# Substitutions in an antibody Fv directed at B0R6T4

The target was the protein with UniProt accession B0R6T4.

Target sequence: MARFGVDEAGKGPVLGSMFAAAVAGDPAAVPDGVADSKRLSADRRAELDDRVRASMRVGVAEVPVDRIDDPETDMNTLTVAAQADALGRVVADGMAGYVDAGDVNEQRFGRRVANRVAADVAVTAEHGADDEYDLVAAASIVAKVARDAHVDALAAAFDADIGSGYPSDSTTREFLAAYVREHGELPECARASWQTSRDALGAAEQSALDEF

Starting Fv, with VH and VL each numbered sequentially: VH: EVQLVESGGGLVKPGGSLRLSCAASGFRFSAAWMSWVRQAPGKGLEWVGRIKSMYNSETTDYAAPVQGRFTISRDDSKNTLYLQMNSLKTEDTAVYYCTTEQHDEGYYFEYWGQGTLVTVSS VL: DVQMTQSPSSLSASVGDRVTITCRASQGISSALAWYQQRPGKAPNLLIYDASSLSSGVPSRFSGSGSGTDFTLTISTLQPEDFATYYCQQANSFPLTFGQGTKVEIK

The two are predicted to dock like this:
Amino acid sequence: MARFGVDEAGKGPVLGSMFAAAVAGDPAAVPDGVADSKRLSADRRAELDDRVRASMRVGVAEVPVDRIDDPETDMNTLTVAAQADALGRVVADGMAGYVDAGDVNEQRFGRRVANRVAADVAVTAEHGADDEYDLVAAASIVAKVARDAHVDALAAAFDADIGSGYPSDSTTREFLAAYVREHGELPECARASWQTSRDALGAAEQSALDEF
Amino acid sequence: EVQLVESGGGLVKPGGSLRLSCAASGFRFSAAWMSWVRQAPGKGLEWVGRIKSMYNSETTDYAAPVQGRFTISRDDSKNTLYLQMNSLKTEDTAVYYCTTEQHDEGYYFEYWGQGTLVTVSS
Amino acid sequence: DVQMTQSPSSLSASVGDRVTITCRASQGISSALAWYQQRPGKAPNLLIYDASSLSSGVPSRFSGSGSGTDFTLTISTLQPEDFATYYCQQANSFPLTFGQGTKVEIK
């Protein structure tokens, strides 16, 4: 009995894209170990990602920084669209499955995802669905691996240690501060609409004033 | 299950200050716009102010009667909403509700705490 | 500010009755209207948003209608748990404002 799971990675970072992933297939075919996804090393996640892609149907959708910063949308709507896009790549009419709820109201989130998928599917959205359903946990791994590869590519492009891209990561904040000090503007990979980005710009302006 | 629990209410003299807290659980707090709505004893509901999510730079808006006296803040690491109330007046006496504000399909208050009573009296 | 006026301010009804509450906006608000239920001593609950859409978990006996300035909340078959105060709220313009409430009492 083919089912699906959907999750996203990179909703909260100040750097880089968000990714949604959908995994479809027989739940019994999900590789062992996906349930521990939050405790896995990057190497172990990459191994599980390979196994998931080998045994299951996988769809991935990327939401880049320029869409995240678009004032005509918001992150909750972008999450719905990304999950629906990823899901639409792998489902057919009559399939049912679980998605990790990206908004306060689970039923509204699930309805909005289902409404954006062309196939007639039954979507159940739950908070923490990646902790409850192996297909959602598998989708979480796929999304995280896509996000990890993206962050690695950004670090290479900037020839810098950029950390995880999350506001709580001091390496990420140090990268932003240094870049803004040197160039007078945010790097293209930074989400300008995040408070962390505004703080980095403000701190650079204050430092320039203090030197005078 | 979505839960919002207010605390910090009590008796305070006019001109005093009070800080309310709202502990949130059962949903992604960082995705939520949060509002305070108050209800004076025996009266109707009145919107006090809101704070947007981290995805909207945590921008705040206030109702005119509280502008400049009240400050809304949030700590997403603690799933907690705050209302700092300064220069309190007797007309601020009310039950204060913490709410989630839906903003994708209009501006409505979906989940409500049970409220905390603030009494401003000499 | 948009003023919201509810009618009636109170009513008495029996279980099984059809109950209708109206809300009028001081200016056009399109469909940007919500209805809330507040039981005595409890916090409000969202019933209806966007004039006619049921919030999650709300029984189908509740329905909303209207647009522009005139809106109606209907309870098709009143149940014991429906005795409460009902508020409308406009979402068209800032600041967000509520009606004064309609109390529904058991007869």

The structures and the direction of every change in binding were computed, and none was checked by experiment.

## Design 1. VH positions 31 and 111

Changing VH alanine 31 to glutamine and VH tyrosine 111 to histidine weakened predicted binding, so the starting Fv remained the template, the best design so far. VH Ala31, in CDR-H1, had formed a backbone hydrogen bond to target Asn76. VH Tyr111, in CDR-H3, had rested against target Val104 and Asn105 and hydrogen-bonded to the latter. A smaller ring may cover that loop less well, but the variant could not be placed reliably, and neither substitution was tested alone.

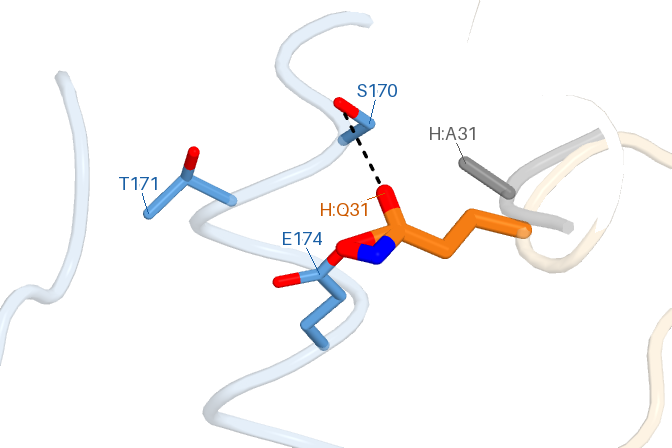
VH alanine 31 to glutamine, with the old binder laid onto the new pose, showing the old side chain in gray, the new one in orange and target Ser170, Thr171 and Glu174 in blue. Throughout, dashed lines are the polar contacts of just the one model drawn; a bond that most other predictions lack is treated as absent in the text.

## Design 2. VH positions 103 and 104

The pairing of VH histidine 103 to lysine with VH aspartate 104 to glutamate scored below the template and was dropped. In CDR-H3, VH His103 had only grazed target Asp74 and Asn76. VH Asp104 had formed a salt bridge with target Arg112 while lying near the like charges of target Asp74 and Asp103. Longer side chains may have disturbed this balance, although the new pose was too uncertain to show it.

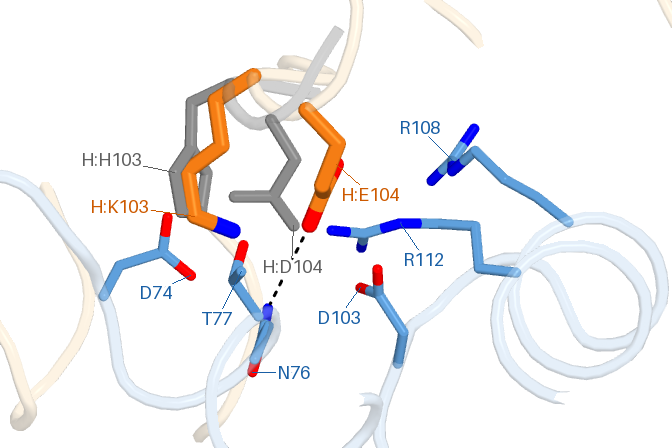
VH histidine 103 to lysine and aspartate 104 to glutamate, with target Asp74, Asn76, Asp103, Arg108 and Arg112.

## Design 3. VH position 31 and VL position 55

With VH alanine 31 to asparagine and VL serine 55 to aspartate, predicted binding was stronger, and both substitutions entered the template. VH Asn31 kept the backbone hydrogen bond to target Asn76 and added a hydrogen bond to target Lys11. In CDR-L2, where serine had made no persistent contact, VL Asp55 lightly touched target Asn105 and Arg108. New packing also appeared between VH His103 and target Asp74, and between VH Glu110 and target Asn105. The extra hydrogen bond and an acid near an arginine could each have helped, but their contributions were not separated.

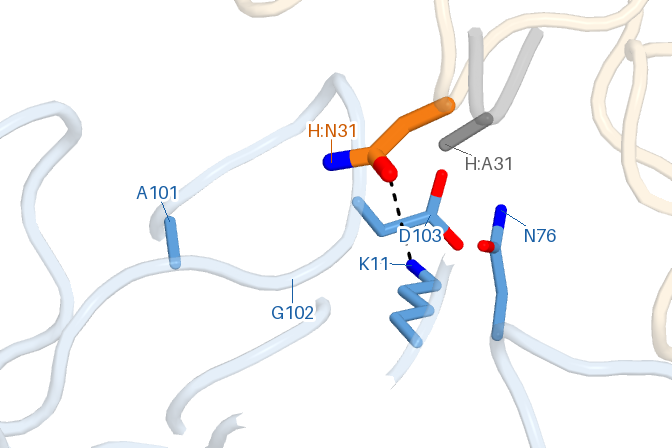
VH alanine 31 to asparagine, with target Lys11, Asn76, Ala101, Gly102 and Asp103.

## Design 4. VL position 55

The substitution of VL aspartate 55 to lysine scored far below the template, which kept its aspartate. That acid had lain at the edge of target Asn105 and Arg108, whereas the lysine variant gave no dependable pose. Repulsion from Arg108 is a plausible cost of reversing the charge.

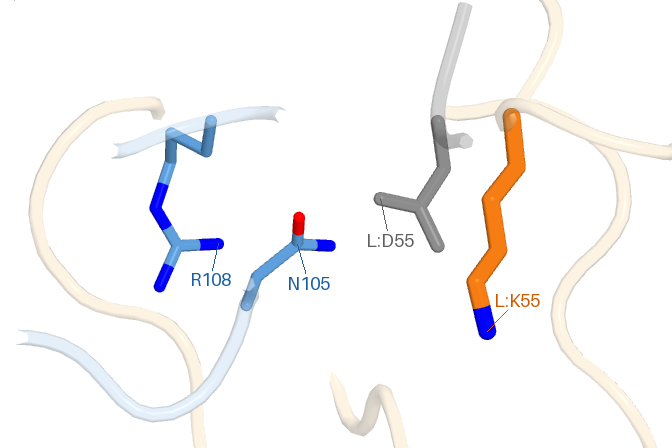
VL aspartate 55 to lysine, with target Asn105 and Arg108.

## Design 5. VH position 110 and VL position 55

After VH glutamate 110 to methionine and VL aspartate 55 to serine, the modelled interface deteriorated sharply, and neither was kept. VH Glu110, in CDR-H3, had hydrogen-bonded to target Asn105 and formed a salt bridge with target Arg108, with VL Asp55 close by. The new contacts could not be assigned with confidence. Removing both acids probably left the arginine without a countercharge, though the share of each substitution is unknown.

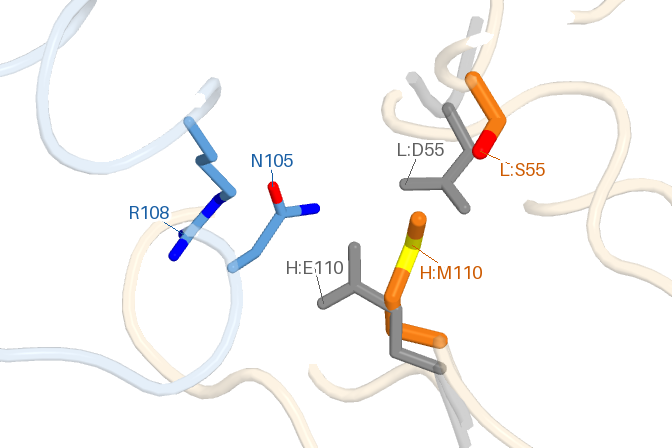
VH glutamate 110 to methionine and VL aspartate 55 to serine, with target Asn105 and Arg108.

## Design 6. VH position 56

Changing VH asparagine 56 to leucine made predicted binding much weaker, and the template stood. The asparagine, in CDR-H2, had no lasting contact with the target, and the leucine variant had no reliable pose, so the contacts did not explain the loss.

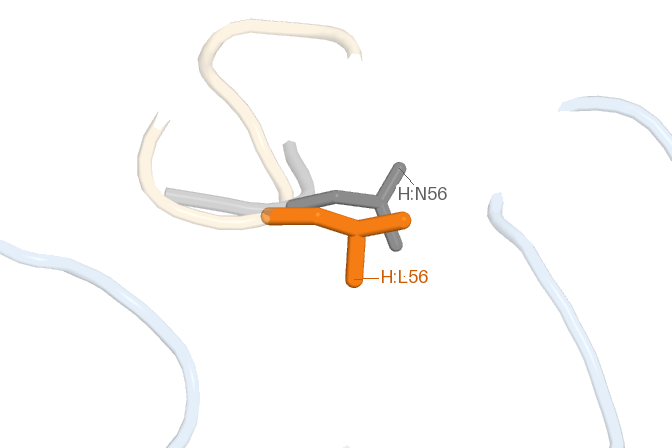
VH asparagine 56 to leucine, with no target residue near enough to be drawn.

## Design 7. VH position 56

The design carrying VH asparagine 56 to histidine scored far below the template and was set aside. No steady contact of the asparagine was there to lose, and the histidine could not be located with confidence. Taken with leucine, the result suggested that this site tolerates added bulk poorly.

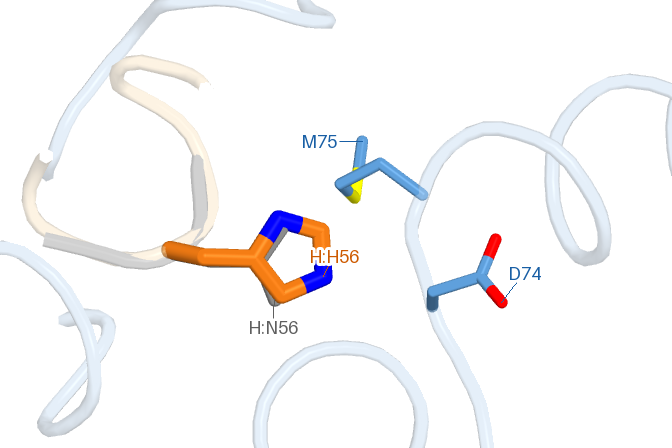
VH asparagine 56 to histidine, with target Asp74 and Met75.

## Design 8. VH position 56

With VH asparagine 56 to aspartate, predicted binding was much stronger, and this design became the template. Where asparagine had been unengaged, VH Asp56 lay against target Asp74 and hydrogen-bonded to the backbone of target Met75. The gain came despite the proximity of two negative charges.

Target Met75 sits where a loop enters a helix, and the exposed backbone NH groups at such sites often attract carboxylates. Aspartate probably supplied a compact, charged acceptor, which neither the similarly shaped asparagine nor the bulkier leucine and histidine could offer.

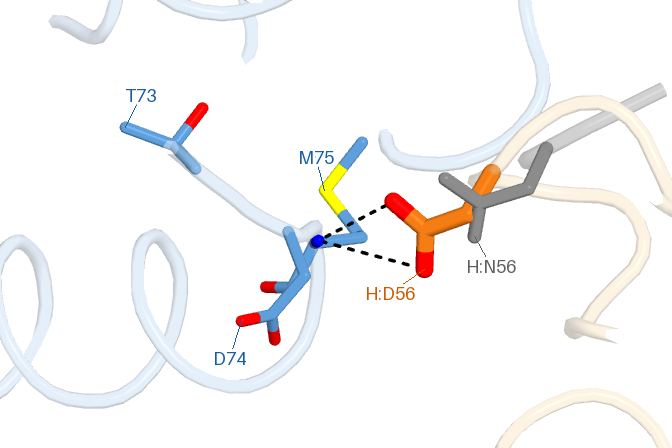
VH asparagine 56 to aspartate, with target Thr73, Asp74 and Met75.

## Design 9. VH position 57

The substitution of VH serine 57 to asparagine scored about level with the template and was not adopted. At this CDR-H2 position, both residues hydrogen-bonded to the backbone of target Ser193. Asparagine added packing against Ser193, while VH Tyr55 lost contact with target Trp194, so a small gain and a small loss may have cancelled.

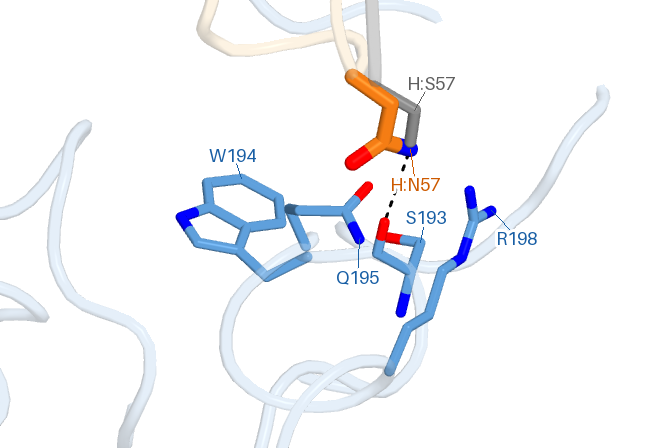
VH serine 57 to asparagine, with target Ser193, Trp194, Gln195 and Arg198.

## Design 10. VH position 57

On changing VH serine 57 to tyrosine, the modelled interface deteriorated, and serine stayed. The ring leaned on target Ser193 and Arg198, but the hydrogen bond to the Ser193 backbone disappeared. Elsewhere, VH Thr100 met target Val104, and VH Asp104 approached the like charge of target Asp103. The added packing apparently did not make up for poorer polar interactions.

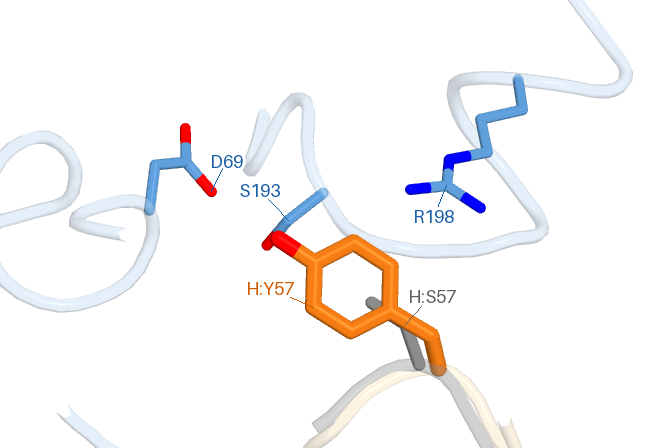
VH serine 57 to tyrosine, with target Asp69, Ser193 and Arg198.

## Design 11. VH position 55

With VH tyrosine 55 to aspartate, predicted binding was far weaker, and the template was unchanged. The CDR-H2 tyrosine had nestled among target Lys11, Gly12, Met75 and Trp194. Aspartate still reached all but Gly12, yet it put a small charged group against largely nonpolar surfaces, probably at a high cost in shedding water. Losses also extended to the hydrogen bond from VH Ser57 to target Ser193, the contact of VH Gln102 with target Arg108, and the salt bridge from VH Asp104 to target Arg112.

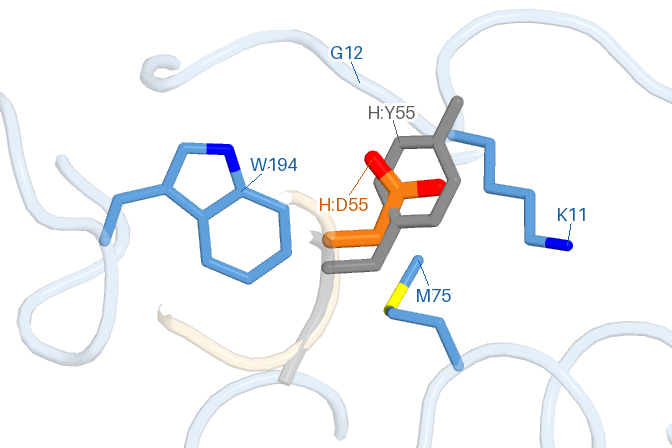
VH tyrosine 55 to aspartate, with target Lys11, Gly12, Met75 and Trp194.

## Design 12. VH position 57

The design with VH serine 57 to glycine scored slightly above the template and replaced it. Serine's hydrogen bond to target Ser193 gave way to one between the glycine backbone and target Arg198. Against this, VH Gln102 lost contact with target Arg108, and VH Asp104 lost its salt bridge with target Arg112 and drew near target Asp103. Glycine may have allowed a backbone arrangement less accessible to serine, asparagine or tyrosine, though the margin was too small for a firm conclusion.

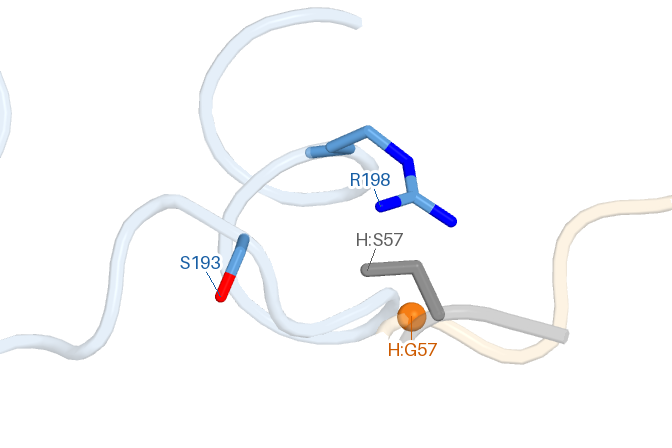
VH serine 57 to glycine, with target Ser193 and Arg198.

## Design 13. VH position 55 and VL position 49

Combining VH tyrosine 55 to tryptophan with VL tyrosine 49 to tryptophan weakened predicted binding, and both tyrosines were retained. VH Trp55 touched the same target residues as its predecessor. The framework residue VL Tyr49 had lain against target Arg108 and hydrogen-bonded to both Arg108 and Arg111, whereas VL Trp49 merely rested on Arg111. A salt bridge that VL Asp55 made with target Arg108 in this template also vanished, although some packing was gained elsewhere. The lost polar contacts point toward the VL substitution, but no design isolated it.

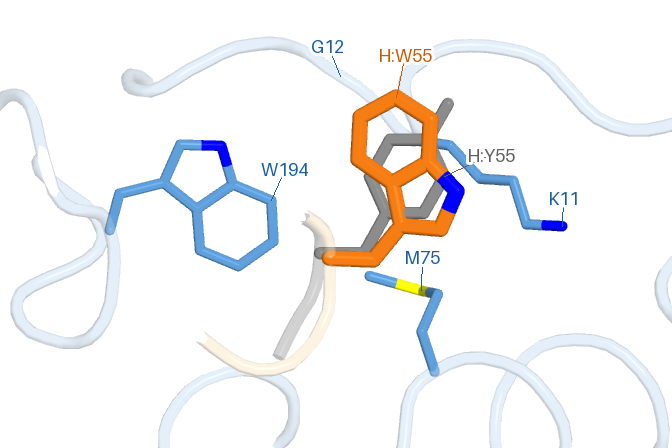
VH tyrosine 55 to tryptophan, with target Lys11, Gly12, Met75 and Trp194.

## Design 14. VH position 103 and VL position 56

Together, VH histidine 103 to lysine and VL serine 56 to glutamine scored below the template and were not carried forward. VH His103 had packed against target Asp74 and hydrogen-bonded to it. The lysine formed a salt bridge there, along with hydrogen bonds to target Glu72 and Arg112 that involved backbone atoms. In CDR-L2, VL Gln56 hydrogen-bonded to target Gln107 and Arg111, where serine had only brushed Asn105 and Gln107. These richer contacts did not explain the decline, although ordering long, flexible side chains may have carried a cost.

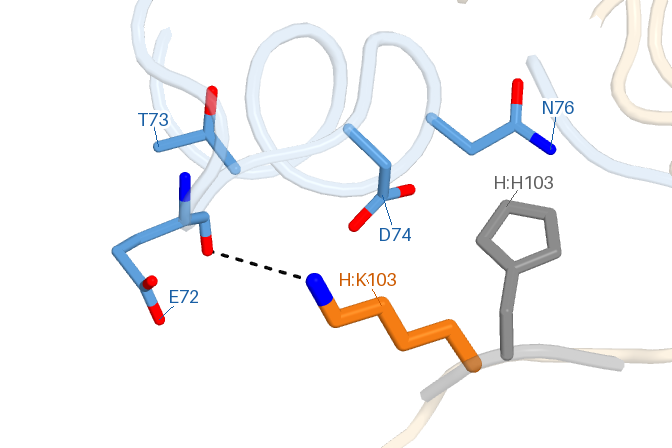
VH histidine 103 to lysine, with target Glu72, Thr73, Asp74 and Asn76.

## The final design and the target's preferences

Design 12 was the best overall, with predicted binding much stronger than that of the starting Fv. It carried VH alanine 31 to asparagine, VH asparagine 56 to aspartate, VH serine 57 to glycine and VL serine 55 to aspartate, and its interface was modelled with confidence.

Final Fv: VH: EVQLVESGGGLVKPGGSLRLSCAASGFRFSNAWMSWVRQAPGKGLEWVGRIKSMYDGETTDYAAPVQGRFTISRDDSKNTLYLQMNSLKTEDTAVYYCTTEQHDEGYYFEYWGQGTLVTVSS VL: DVQMTQSPSSLSASVGDRVTITCRASQGISSALAWYQQRPGKAPNLLIYDASSLDSGVPSRFSGSGSGTDFTLTISTLQPEDFATYYCQQANSFPLTFGQGTKVEIK

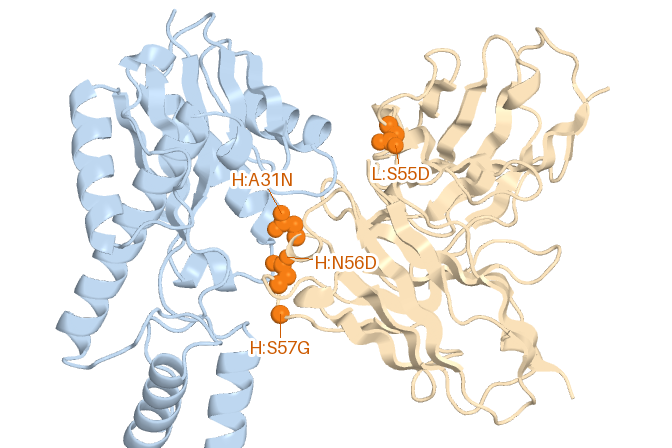
The whole final complex, with the target in pale blue, the binder in pale orange and the side chains that differ from the start as orange spheres.

In CDR-H2, the predictions favored tyrosine at VH 55 against target Met75 and Trp194, and aspartate at VH 56 to meet the Met75 backbone, the clearest gain from a single substitution. At VH 57 they favored a small residue, with glycine narrowly ahead.

Around target Arg108 and Arg111, they favored acids and hydrogen-bonding groups, supplied by VH Glu110, VL Asp55 and VL Tyr49. The best model also had VH Phe27 and Tyr111 covering target Val104, VH Arg28 paired with target Asp100, VH Asn31 bridging target Lys11 and Asn76, and VH His103 on target Asp74, although none of these five positions was varied alone.

The predictions disfavored aspartate in the aromatic site at VH 55, leucine or histidine at VH 56, tyrosine at VH 57, and either a positive charge or the loss of both acids beside target Arg108. Larger side chains that merely added contacts brought no predicted benefit.